Designing a nanobody against Gar1

The starting design is a nanobody that sits across the strands and neighbouring loops of Gar1, an H/ACA RNA-protein complex protein from Nitrososphaerota. All structures and effects on binding described here are computed, not measured.

Target sequence: MTCMSSARRRLKRLGKVRGIVERSLILEGEMIPELGEKVYDSKMSEVGRVLSVFGPTNRFFIEVSLSRDARYEEGTPLYILEEKRGRRDTRRSSR

Starting nanobody: AVQLQASGGGFVQPGGSLRLSCAASGFTVDSAYMGWFRQAPGKEREFVSYIFRRSSFTYYEDSVKGRFTISRDNSKNTVYLQMNSLRAEDTATYYCAADIPRSSGSFYNFEDYWGQGTQVTVSS

Numbering runs sequentially along each chain, not by an antibody scheme. Binder residues Y33 in CDR1, F52 in CDR2 and D99 in CDR3 gather around target F54. CDR2 also reaches target R18 to V21, CDR3 covers I32, L35 and V53, and the framework meets P56 and R59. Each round makes substitutions in the running best, initially this nanobody.

What does Y33R do to a tyrosine that touches target F54 and hydrogen-bonds to E63? The modelled interaction gets weaker, and no reliable pose emerges. Arginine could pair with E63, but probably cannot replace the ring's fit against F54.

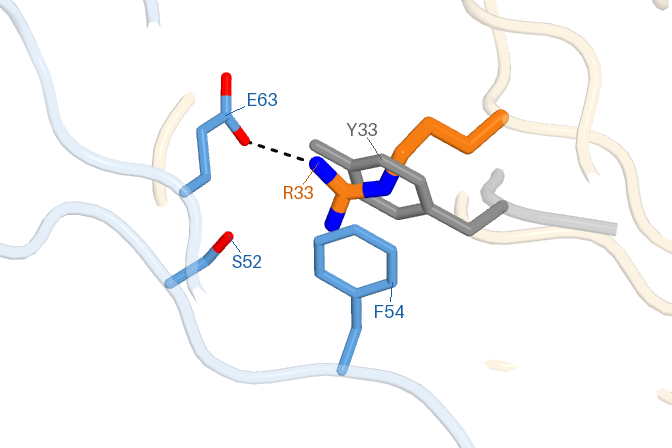
Y33R near target S52, F54 and E63, with the old side chain gray, the new one orange and target residues blue. Each close-up shows one of several predicted models, with close polar atoms joined by dashes; the description keeps to bonds found in a majority of the models.

What about F52W, which enlarges a ring resting on target I26 and F54? The modelled interaction is about the same, so the starting design stays. Tryptophan also reaches target V21, with no evident benefit.

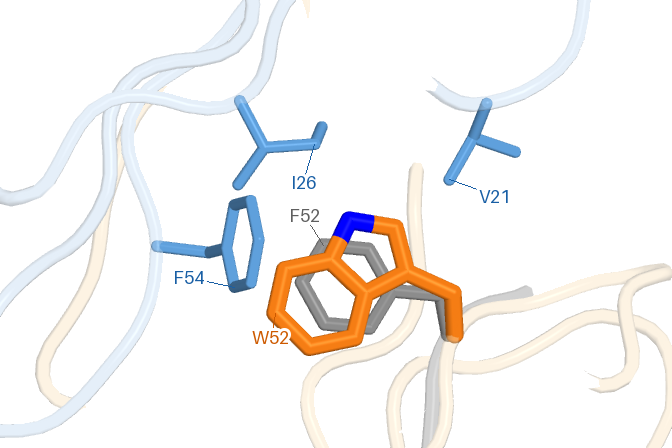
F52W near target V21, I26 and F54.

How does F57Q fare, replacing a CDR2 ring that lies against target G19 and V21? It strengthens the modelled interaction and becomes the running best. Glutamine stays against G19 and hydrogen-bonds to the backbone of target I20, suggesting that this stretch of strand suits a polar partner.

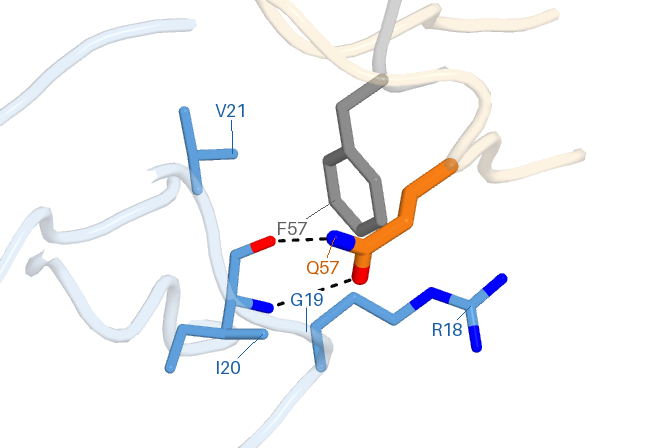
F57Q beside target R18, G19, I20 and V21.

What follows Y108L, where the CDR3 tyrosine touches target I32, L35 and V53 and hydrogen-bonds to the P33 backbone? The modelled interaction weakens. Leucine keeps I32 and V53 but loses L35 and the hydrogen bond, which likely explains the cost.

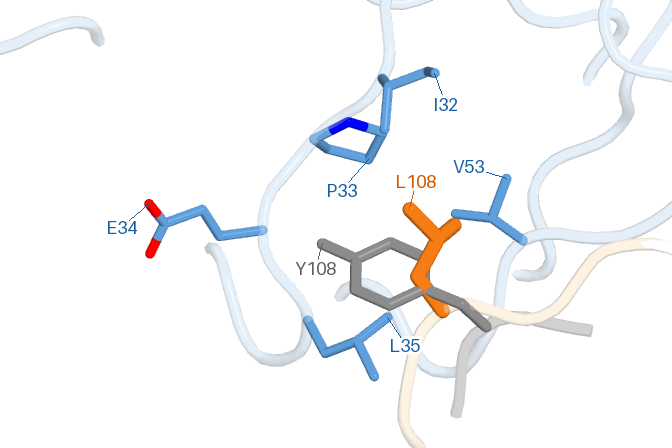
Y108L among target I32, P33, L35 and V53.

And F110Y, adding a hydroxyl to a CDR3 ring set against target V53, T57 and F60? This round gives a weaker modelled interaction. Tyrosine instead meets target F54 and G55, hydrogen-bonding to the G55 backbone, which may not repay the lost packing.

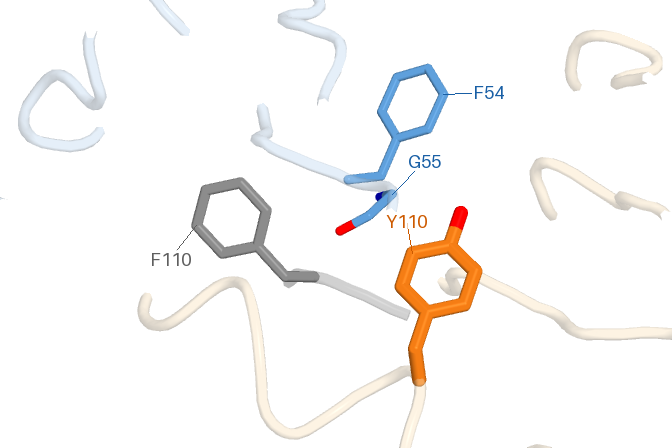
F110Y beside target F54 and G55.

What does F107R do where CDR3 touches target S52 and pairs backbones with L51 and V53? The modelled interaction gets weaker, and the binder cannot be placed with confidence. A long, positive side chain may disturb that pairing.

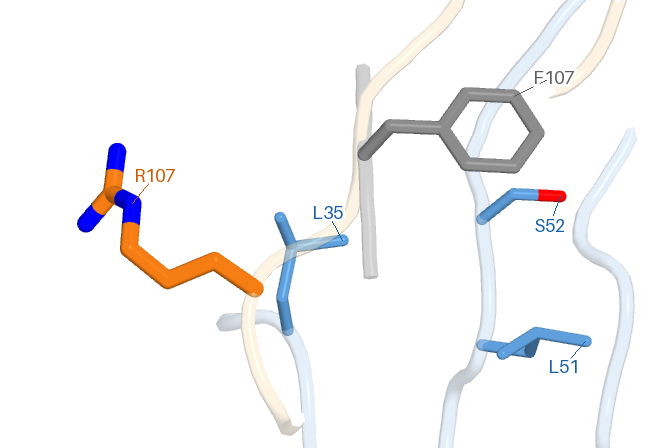
F107R near target L35, L51 and S52.

What happens with Y50F, which takes the hydroxyl off a CDR2 ring touching target F54, G55, P56 and F61? The result is a weaker modelled interaction and an uncertain pose. The tyrosine shows no hydrogen bond to the target, so its contacts do not explain the loss.

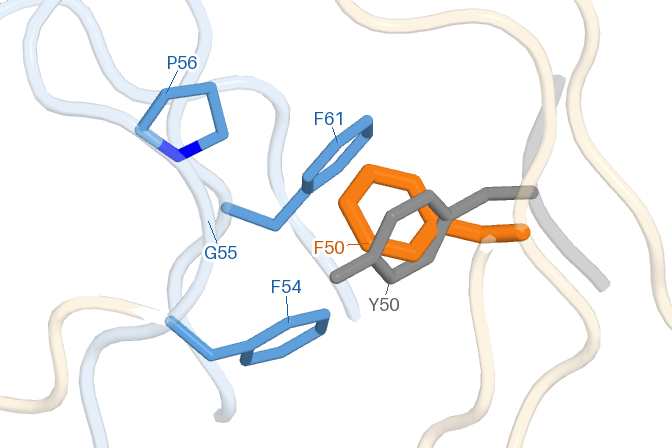
Y50F against target F54, G55, P56 and F61.

How does F110Y/D112L fare, changing both the ring on target V53, T57 and F60 and a CDR3 aspartate with no lasting contact? The modelled interaction gets stronger, and both substitutions join F57Q in the running best. Y110 now touches target S52 and F54 and hydrogen-bonds to E63, while L112 rests on P56. Framework R45 gains a hydrogen bond with target N58, and binder F107 loses its backbone pairing with L51. Since F110Y alone is unfavorable, leucine's nonpolar contact may support a rearranged loop, though D112L is never tested alone.

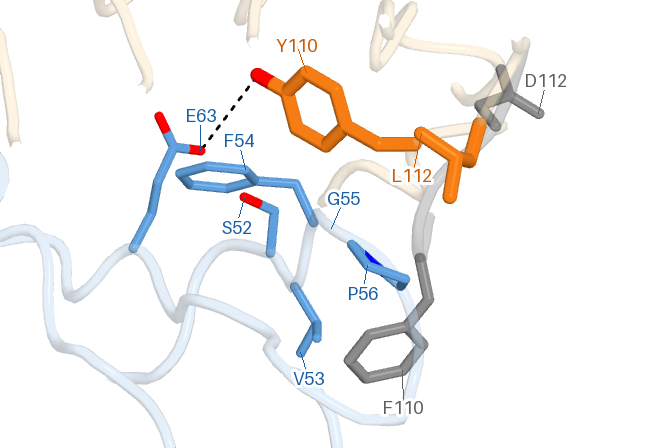
F110Y/D112L near target S52, F54, P56 and E63.

What about F107E, now that this ring lies on target L35, G36 and L51? The modelled interaction hardly changes, and F107 stays. Glutamate only grazes L35 and L51, so the ring seems to contribute little in this arrangement.

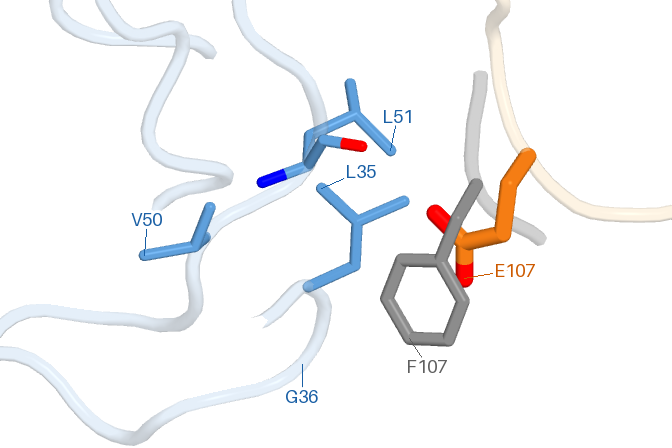
F107E near target L35, G36, V50 and L51.

What does F52W do in the present design, where the phenylalanine touches target V21 and I26? The modelled interaction grows stronger, and W52 is carried forward. Tryptophan keeps both contacts and adds target R18, F54 and F61. The same substitution is neutral in the starting design, so the intervening changes probably let the larger ring settle across more surface.

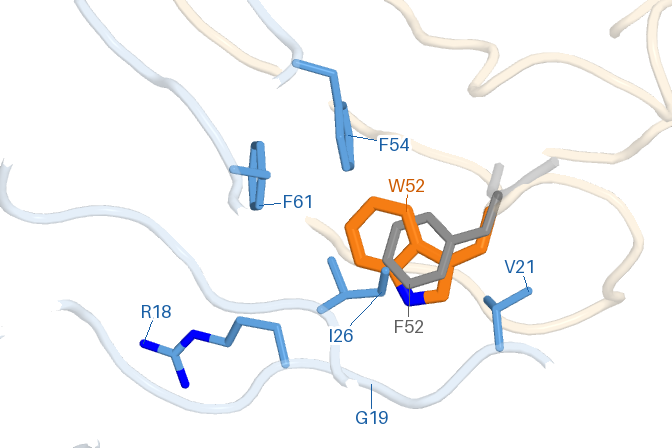
F52W among target R18, V21, I26, F54 and F61.

What comes of R54G/Y110D, replacing a CDR2 arginine that brushes target E22 and the tyrosine on S52, F54 and E63? The modelled interaction becomes much weaker, with no dependable pose. Aspartate may be repelled by E63 and glycine may loosen CDR2, but their effects cannot be separated.

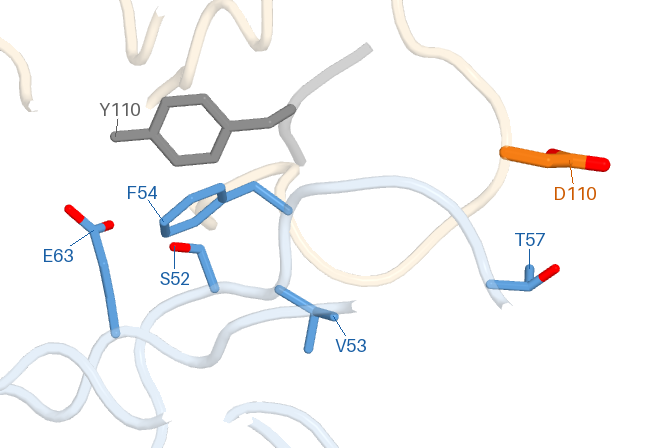
Y110D near target S52, F54 and E63.

How about Y59T, at a CDR2 tyrosine that hydrogen-bonds to target R18 and E28 and lies against F61? A far weaker modelled interaction follows, and the binder's placement is unresolved. Threonine has a hydroxyl too, but is probably too short to reach those partners.

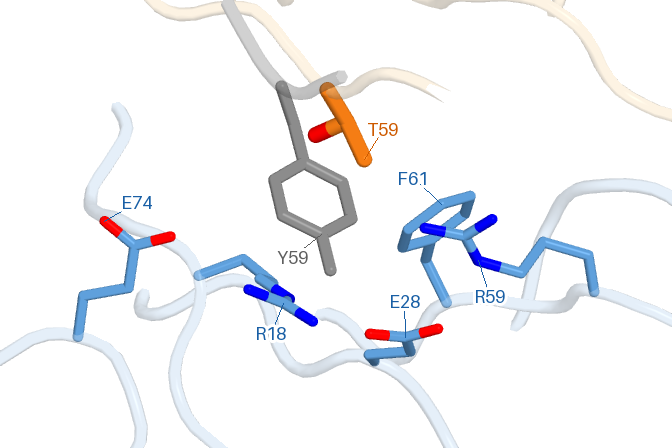
Y59T near target R18, E28 and F61.

What does Y33I do, given that the tyrosine now touches target I26, F54 and E63 and hydrogen-bonds to E63? It greatly weakens the modelled interaction. Isoleucine retains only F54, while binder W52 loses target F61 and binder R53 loses V21 and E22. Together with Y33R, this suggests that the site favors a ring with a polar tip.

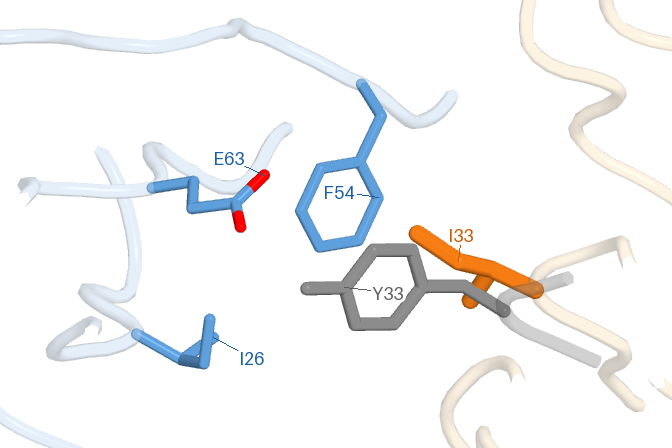
Y33I beside target I26, F54 and E63.

And Y59N, putting an amide in place of the tyrosine that spans target R18, E28 and F61? The modelled interaction is much weaker. Asparagine only skims target R18, R59, F61 and E74. As with threonine, polarity seems insufficient without the ring's reach.

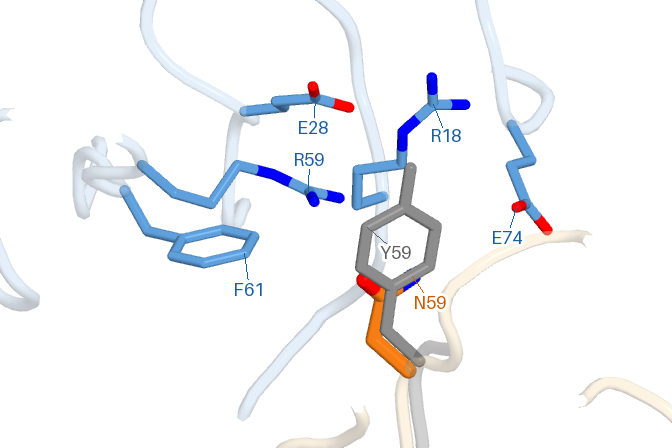
Y59N near target R18, E28, R59, F61 and E74.

What happens when R53I/Y59K replaces that same tyrosine along with a CDR2 arginine that touches target V21 and forms salt bridges with E22 and E63? The modelled interaction weakens sharply, leaving no trustworthy pose. Isoleucine cannot form salt bridges, and lysine may be repelled by target R18, but neither can be blamed alone.

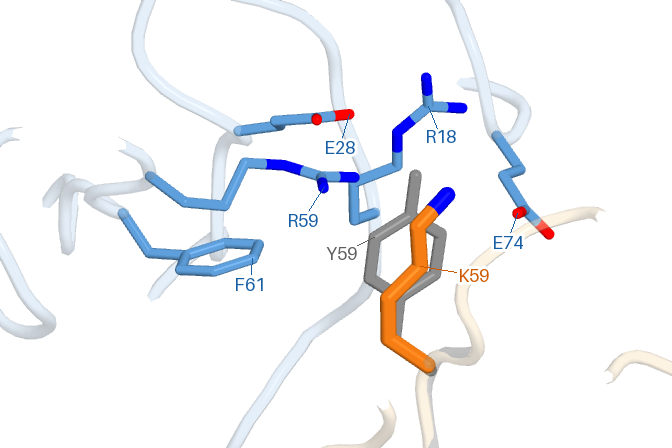
Y59K near target R18, E28 and F61.

What does R53K do, swapping one positive residue for another against target V21, E22 and E63? The modelled interaction holds roughly steady, and R53 stays. Lysine keeps the V21 contact and the E63 salt bridge, suggesting that the bridge to E22 is dispensable.

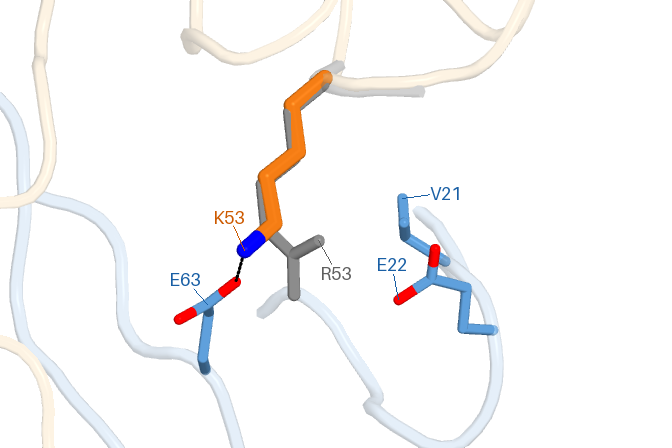
R53K beside target V21, E22 and E63.

The best design overall carries F52W/F57Q/F110Y/D112L. Its modelled interaction is much stronger than that of the starting design, although confidence in its predicted interface is only moderate.

Final nanobody: AVQLQASGGGFVQPGGSLRLSCAASGFTVDSAYMGWFRQAPGKEREFVSYIWRRSSQTYYEDSVKGRFTISRDNSKNTVYLQMNSLRAEDTATYYCAADIPRSSGSFYNYELYWGQGTQVTVSS

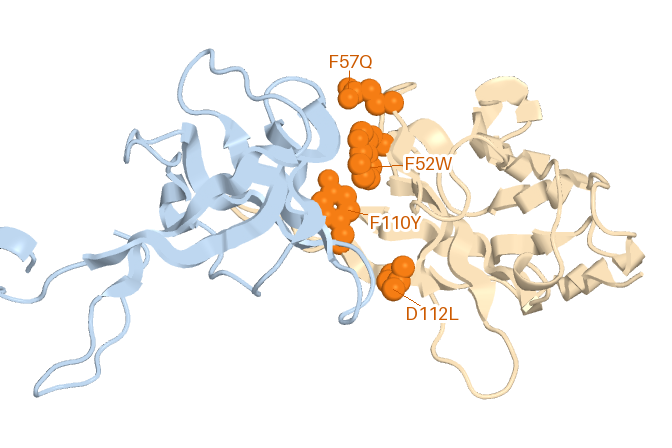
The final complex, with the target pale blue, the binder pale orange and the side chains that differ from the start as orange spheres.

The predictions favor a binder that covers target V21, I26, F54 and F61 with aromatic rings and supplies polar partners around them. Binder Y33 and Y59 appear central, each combining ring packing with hydrogen bonding, the former to target E63 and the latter to R18 and E28. In CDR2 the predictions also favor tyrosine at 50, glutamine at 57 for the target backbone, a positive residue at 53 near target E63 and, with the other substitutions present, tryptophan at 52. In CDR3 they favor tyrosine at 110 together with leucine at 112, which covers target P56. Binder position 107 then tolerates glutamate.

The predictions argue against shorter side chains at binder positions 33 and 59, arginine at 33, and the pairs R54G/Y110D and R53I/Y59K. Before CDR3 rearranges, they also disfavor Y50F, F107R, Y108L and F110Y alone. Positions 52 and 110 show why a side chain is best judged in the company of its neighbours.